Designing a nanobody against PqqD

Our target is pyrroloquinoline quinone biosynthesis protein PqqD from Alphaproteobacteria.

Target sequence: MIRQSKFVFVVANQDIVFEEFDGEYVILNLASGEYHAVDGSAALIWKLLMDGVCPKSILDTFEAHPNLRVNQIEAFVANLVSKGLIKASDGLDDKVLPNDGKAELLALTTAPKTDMFDDLADLILADPIHDVEEEAGWPVRKPE

Starting nanobody, numbered sequentially along the chain: EVQLVESGGGLVQAGGSLRLSCVASGITVEDYWLAWYRQPPGNERDWVATIWDDQINYADSVKGRFTVSRDNAKNTLYLQMNSLEPEDTATYYCWDMQDNIWGQGTLVTVSS

Predicted starting complex, target first:
Amino acid sequence: MIRQSKFVFVVANQDIVFEEFDGEYVILNLASGEYHAVDGSAALIWKLLMDGVCPKSILDTFEAHPNLRVNQIEAFVANLVSKGLIKASDGLDDKVLPNDGKAELLALTTAPKTDMFDDLADLILADPIHDVEEEAGWPVRKPE
Amino acid sequence: EVQLVESGGGLVQAGGSLRLSCVASGITVEDYWLAWYRQPPGNERDWVATIWDDQINYADSVKGRFTVSRDNAKNTLYLQMNSLEPEDTATYYCWDMQDNIWGQGTLVTVSS
Repeated sequence: MIRQSKFVFVVANQDIVFEEFDGEYVILNLASGEYHAVDGSAALIWKLLMDGVCPKSILDTFEAHPNLRVNQIEAFVANLVSKGLIKASDGLDDKVLPNDGKAELLALTTAPKTDMFDDLADLILADPIHDVEEEAGWPVRKPE
Repeated sequence: EVQLVESGGGLVQAGGSLRLSCVASGITVEDYWLAWYRQPPGNERDWVATIWDDQINYADSVKGRFTVSRDNAKNTLYLQMNSLEPEDTATYYCWDMQDNIWGQGTLVTVSS
């Protein structure tokens, strides 16, 4: 029996790619042309998620956290899900949150966030009629 | 196939109460990471509450007035809304955060 509190997140599909630069990440959605910069607290949480650490274990670290509230971390993860960047994988075993990862989480002082950008969208979505119909009705770029 | 169906919305006077239901299929409300969100008219969806295992978190704007609960036998998530204010007027959604599945929503209108 698989307990749902022990699921892991993976990238949502083959169109989601990411790369690390100096401890920060860029997450690119090839289908939308949007990309997301993650740094600081967000980069640590992203790394732990992509390493297969159970999100419950990460969130539990913030229950009595000296600087941050758990709902700030939930909001960040919820945003990753709602933007179609990550999805739950029901069949994979989670990894234990390592002690050094826990120590790094406890040391965080700044709420995680992503900055979304769409200045590559024209190159990736070079079918303007298709792009307009799929994404019509909202701005593609929002500052955080 | 995961489905979430909200109900219980309606028109209520300020100071009144409503209980919303989210009936789930394809998942178990006991185990899943679930949330209530609301979308006020002409605005983006706002977080209301999250439940995961025995942990429930609320937005500051609803803390002390709203209560999340579940009935595992009926596979149903509830939102008890008390002391309703006109600014609580919104379409309320149940969200399965693990599968990124939303319900259709149920409209709550609070008149002054």

All structures and binding effects here are predicted by computation; none is measured in a laboratory.

Design 1. We begin with Y32D in the binder's CDR1, and the predicted effect is negative. The tyrosine only grazes target Q4, while aspartate finds no steady partner. Binder W33 also loses its packing against target E74, though binder N57 picks up that contact. The aromatic ring may matter more than its light touch suggests. The start remains the running best.

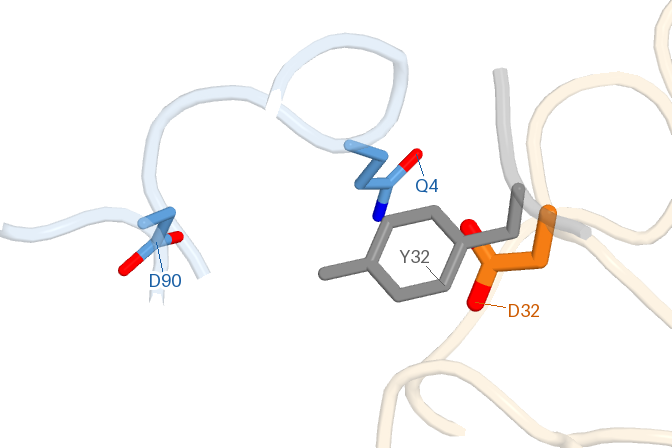
Binder swap Y32D near target Q4 and D90, with the old side chain gray, the new one orange and target residues blue. In every panel, a dashed line is a polar contact in that particular model; the text goes by what most predictions agree on, which may be fewer bonds.

Design 2. Now take T28D in CDR1, Q55L in CDR2 and N100L in CDR3. This design comes out far behind in the prediction, with no reliable binding position. T28 has no steady contact to lose, but the leucines cannot make the side-chain hydrogen bonds that Q55 forms with target K56 and E63, or N100 with the backbone of target V81. We cannot single out a cause.

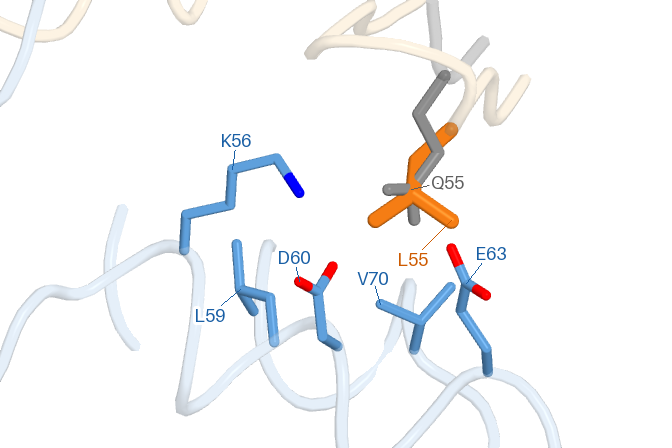
Binder swap Q55L with target K56, L59, E63 and V70.

Design 3. Pairing M97I with N100L, both in CDR3, sharply decreases predicted affinity. The methionine rests against target A78, whereas isoleucine meets V81 on the same helix. L100 stays against V81 but gives up the asparagine's hydrogen bond to its backbone. Losing that anchor may be costly in this setting.

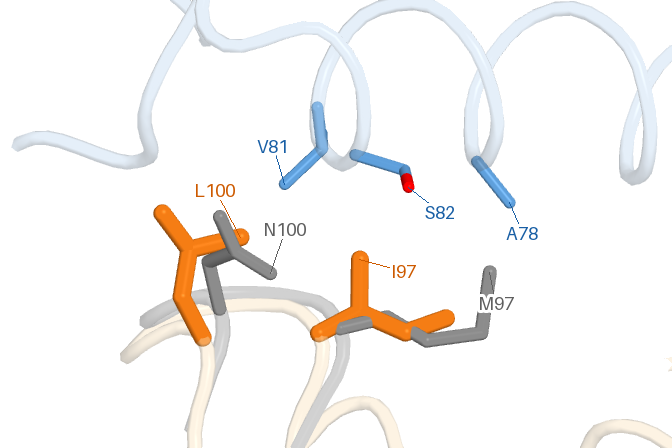
Binder swaps M97I and N100L with target A78, V81 and S82.

Design 4. T28D together with Q98T in CDR3 is predicted to destabilize the complex greatly. In the running best, Q98 lies against target F7, and its backbone hydrogen-bonds to that of target A88. The variant has no trustworthy placement, so we cannot tell whether the added charge or the shorter side chain is responsible.

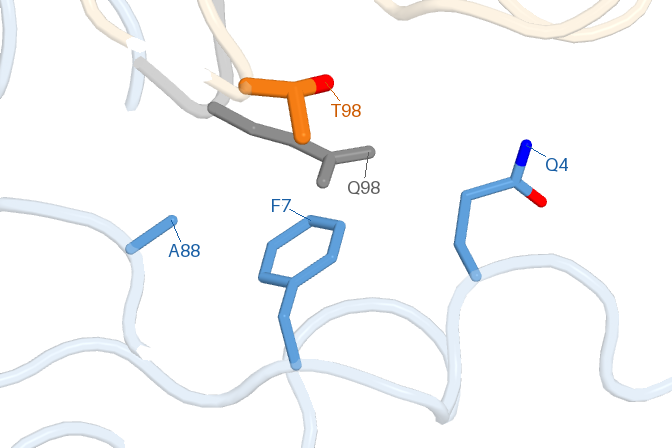
Binder swap Q98T with target Q4, F7 and A88.

Design 5. With D53I and N57Q in CDR2, predicted affinity is about unchanged. D53 merely brushes target K56, while isoleucine settles against it. N57 lightly touches target V70 and E74, and the longer glutamine lies against V70 and N71. Binder D54 also gains a salt bridge to target K56, and binder Q55 a hydrogen bond to target E74. These additions bring no net benefit, so we keep the start.

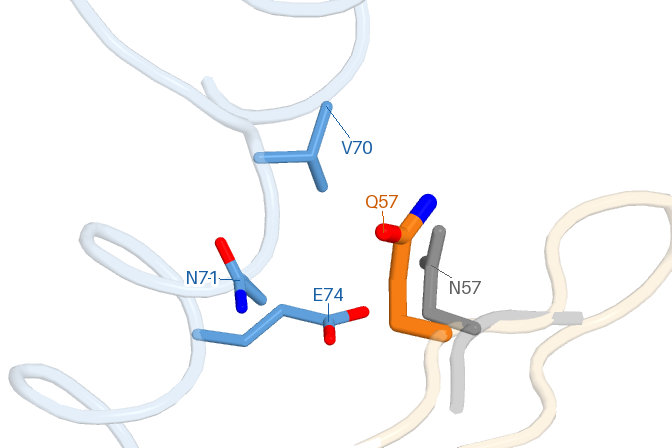
Binder swap N57Q with target V70, N71 and E74.

Design 6. Y32M in CDR1 plus D53E in CDR2 is expected to hurt. Methionine loses the tyrosine's faint contact with target Q4, and glutamate, though longer than aspartate, only skims target S5 and K56. The result fits a preference for tyrosine at 32, but either swap could contribute.

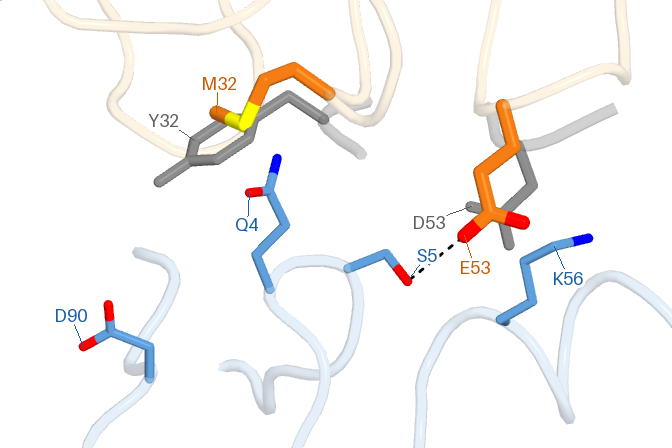
Binder swaps D53E and Y32M with target Q4, S5, K56 and D90.

Design 7. Combine Q55L, Q98T and N100L, and the predicted effect is strongly negative. The original residues hold target K56 and E63, F7 and A88, and V81, respectively, and the variant finds no dependable position. Disturbing all these places at once may be more than the starting interface tolerates.

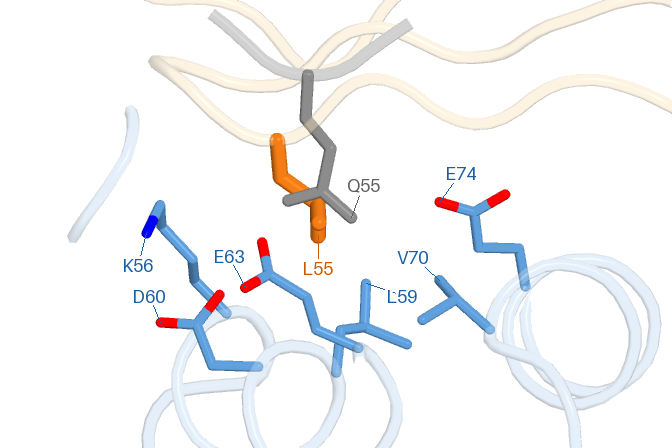
Binder swap Q55L with target K56, L59, E63 and E74.

Design 8. D53I on its own comes out ahead in the prediction. Where aspartate hardly reaches target K56, isoleucine packs against both K56 and S5. A lysine has a long hydrocarbon stem, which may explain why a nonpolar neighbor suits it. Binder W33 gains a hydrogen bond to target E74, and framework Y37 and E44 reach target P139 and V140, although binder W47 leaves target N71. By comparison, N57Q seems to cancel this benefit in design 5. This becomes the running best.

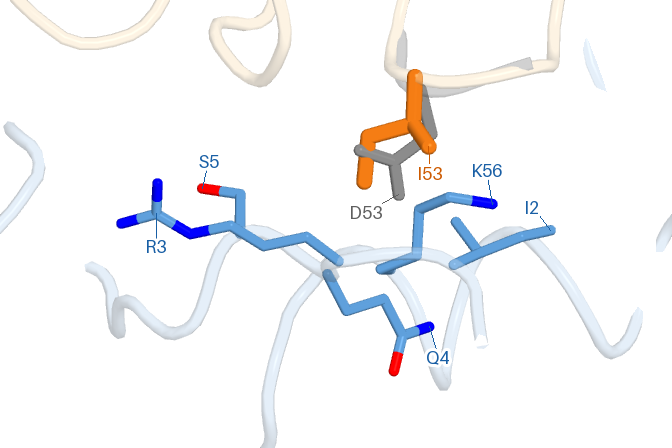
Binder swap D53I with target Q4, S5 and K56, the old binder laid onto the new pose.

Design 9. On that new background, D31V in CDR1 and N57G in CDR2 are expected to hurt badly. D31 forms a salt bridge with target R3, and N57 hydrogen-bonds to target E74. Neither replacement offers that chemistry, and glycine may also loosen the loop. No convincing complex emerges.

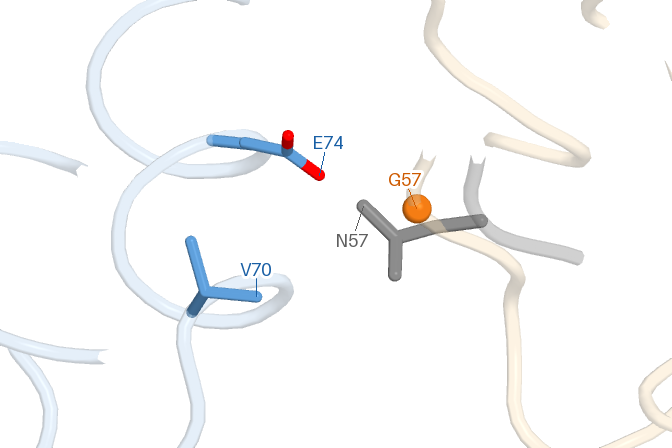
Binder swap N57G with target V70 and E74.

Design 10. Next come D31G in CDR1 and T50K in CDR2, and predicted affinity decreases steeply, leaving the binding position uncertain. The salt bridge to target R3 is again removed. T50 hydrogen-bonds to target E74 and touches W138; lysine would complement the glutamate's charge, but may be too long for this spot. The two effects cannot be separated.

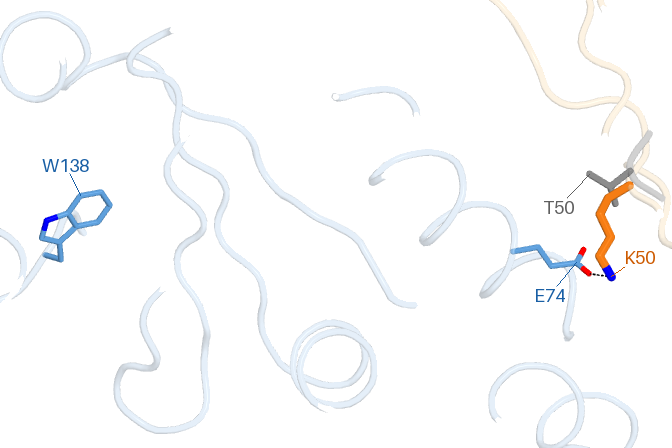
Binder swap T50K with target E74 and W138.

Design 11. The conservative CDR2 swap D54E is predicted to be roughly neutral. Aspartate has no steady partner here, and glutamate just grazes target M1. Binder T50 loses its contacts with target E74 and W138, and binder M97 also leaves W138, apparently at little cost. The running best is unchanged.

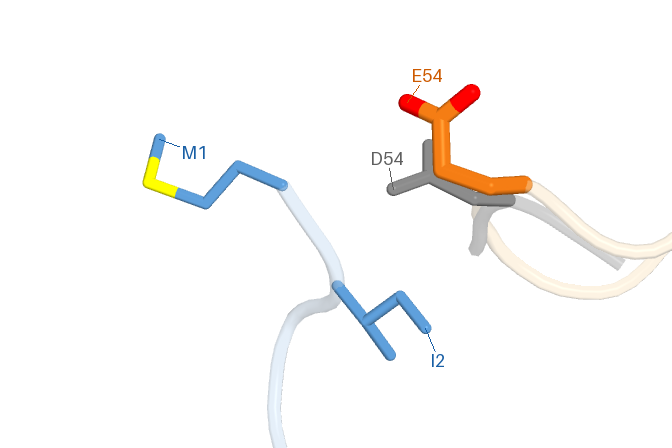
Binder swap D54E with target M1 and I2.

Design 12. T50Y, also in CDR2, is predicted to destabilize the complex. Threonine's contacts with target E74 and W138 vanish, and tyrosine makes no lasting ones. The binder shifts, pulling framework Y37, E44 and W47 away from target P139, V140 and W138. Since design 11 loses the threonine's contacts harmlessly, the ring's bulk is the likelier problem.

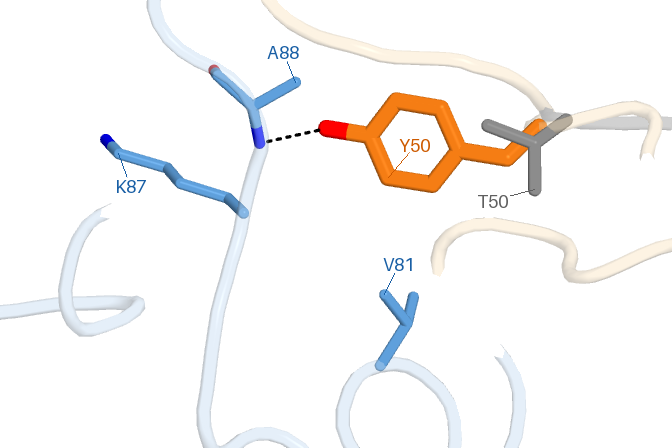
Binder swap T50Y with target V81, K87 and A88, the old binder laid onto the new pose.

Design 13. With W33R in CDR1 and Q55R in CDR2, the design falls far behind in the prediction and has no credible placement. W33 covers target F9, L59 and V77 and both touches and hydrogen-bonds to E74, which Q55 also bonds to. Arginine could pair with E74, but is probably a poor substitute for tryptophan on so hydrophobic a patch. Q55R may share the blame.

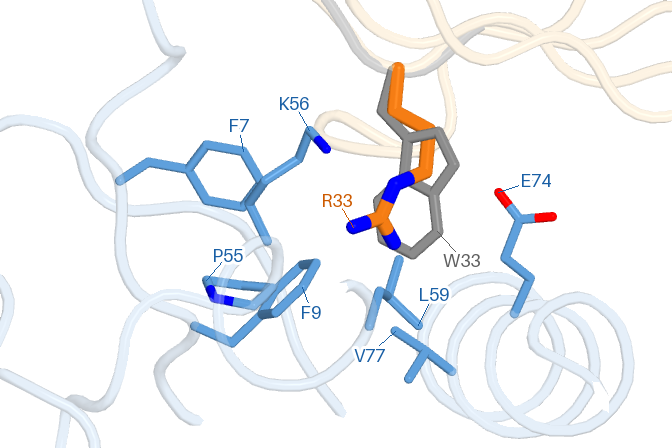
Binder swap W33R with target F9, L59, E74 and V77, the variant laid onto the earlier design's pose.

Design 14. For Q55L in CDR2 with M97I in CDR3, predicted affinity increases. Position 55 trades a hydrogen bond to target E74 for packing against L59, E63, V70 and E74. I97 keeps the methionine's contacts with target A78 and W138. The gain comes despite binder D54 now lying near the like-charged target D60. Leucine's broader hydrophobic contact is a plausible reason, though neither swap is tested alone. Both appear earlier in designs that fare poorly, with other partners and without I53, so context seems to matter. We carry both into the running best.

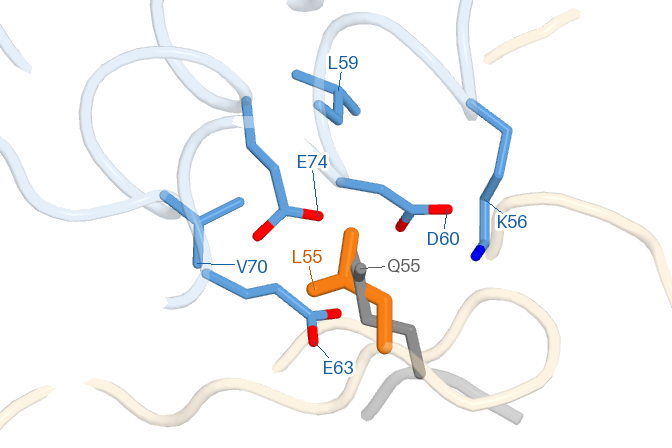
Binder swap Q55L with target L59, E63, V70 and E74.

Design 15. Q98T alone, in CDR3, makes little difference to predicted affinity. Threonine rests against target F7 just as glutamine does, so a shorter side chain appears sufficient. Binder Y37 loses touch with target W138. We do not keep the swap.

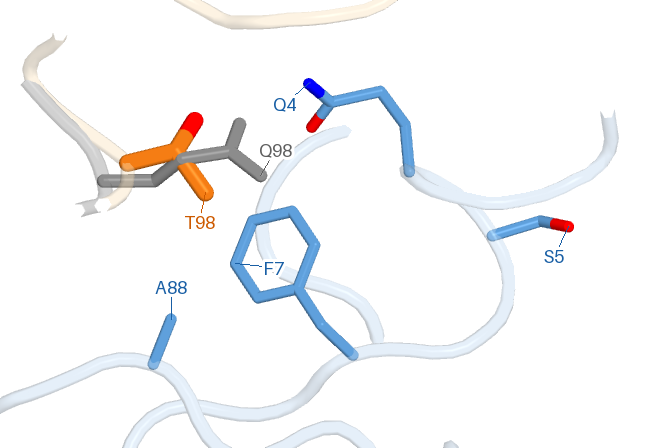
Binder swap Q98T with target Q4, F7 and A88.

Design 16. Here I56V in CDR2 joins Q98T and N100L in CDR3, and the trio is predicted to stabilize the complex. V56 brushes target E63, where isoleucine has no steady contact. T98 keeps target F7 and adds packing and a hydrogen bond with Q4. N100 by now only leans on target V81, without its original hydrogen bond, and leucine spreads across A78, V81 and S82. The binder shifts: its Y32 and W33 gain contacts at the target's N-terminus, while its Y37 and E44 let go of target W138 to V140. Since Q98T alone is neutral, the gain seems to need at least one of the other swaps. All three enter the running best.

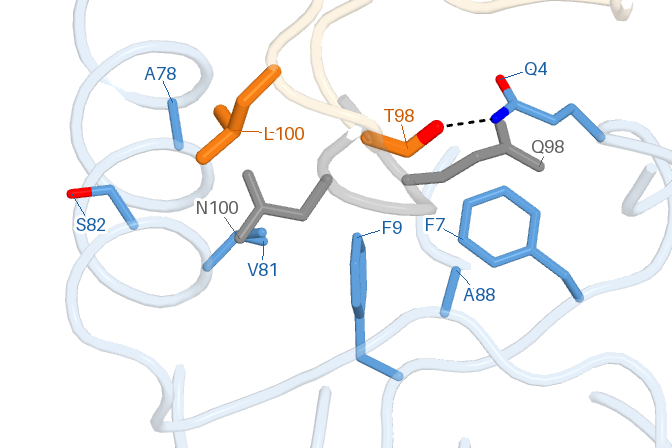
Binder swaps Q98T and N100L with target Q4, F7, A78, V81 and S82.

Design 17. Y32M and A35G in CDR1, with D54G in CDR2, have a severely negative predicted effect, and no reliable complex forms. In the running best, Y32 lies against target M1 and Q4 and hydrogen-bonds to the backbone of I2. A35 just reaches target E74, and D54 makes a salt bridge with target K56, though near D60. Lost polar bonds and added glycine flexibility could both contribute.

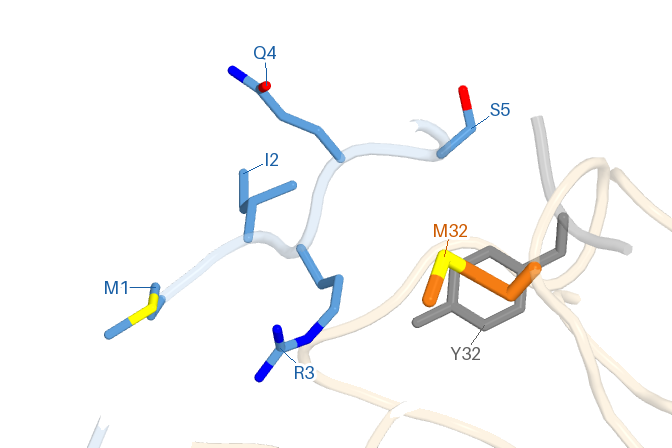
Binder swap Y32M with target M1, I2 and Q4.

The best overall is design 16, carrying D53I, Q55L, I56V, M97I, Q98T and N100L. It comes out far ahead of the start in the prediction, and its interface is modelled with confidence.

Final sequence: EVQLVESGGGLVQAGGSLRLSCVASGITVEDYWLAWYRQPPGNERDWVATIWIDLVNYADSVKGRFTVSRDNAKNTLYLQMNSLEPEDTATYYCWDITDLIWGQGTLVTVSS

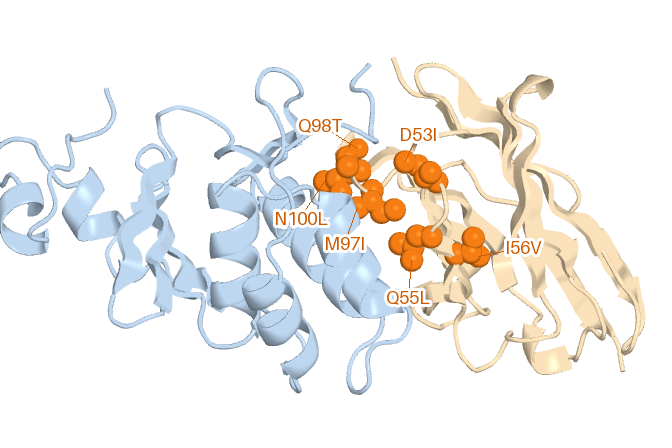
The whole final complex, with the target pale blue, the binder pale orange and side chains that differ from the start as orange spheres.

So what does this target want? The predictions favor an aromatic core: binder W33 over target F9, L59 and V77, binder W52 against target F7, P55, K56 and L59, and binder W95 against target E74 and A78. Around it they favor branched nonpolar side chains, most clearly I53 beside target S5 and K56. With suitable partners, they also favor L55 by target L59 and E63, I97 by target E74, and L100 along target A78, V81 and S82.

Polar contacts complete the modelled interface. Binder W33, Y37 and a compact T50 hydrogen-bond to target E74, while binder D31, Y32 and T98 hold the target's N-terminal loop. The predictions argue against aspartate at 32 and a bulky ring at 50. More tentatively, because these swaps come in groups, they discourage replacing W33 with arginine or stripping the polar side chains from 31, 54 and 57. A swap that fares poorly in one combination can still belong to the best predicted design.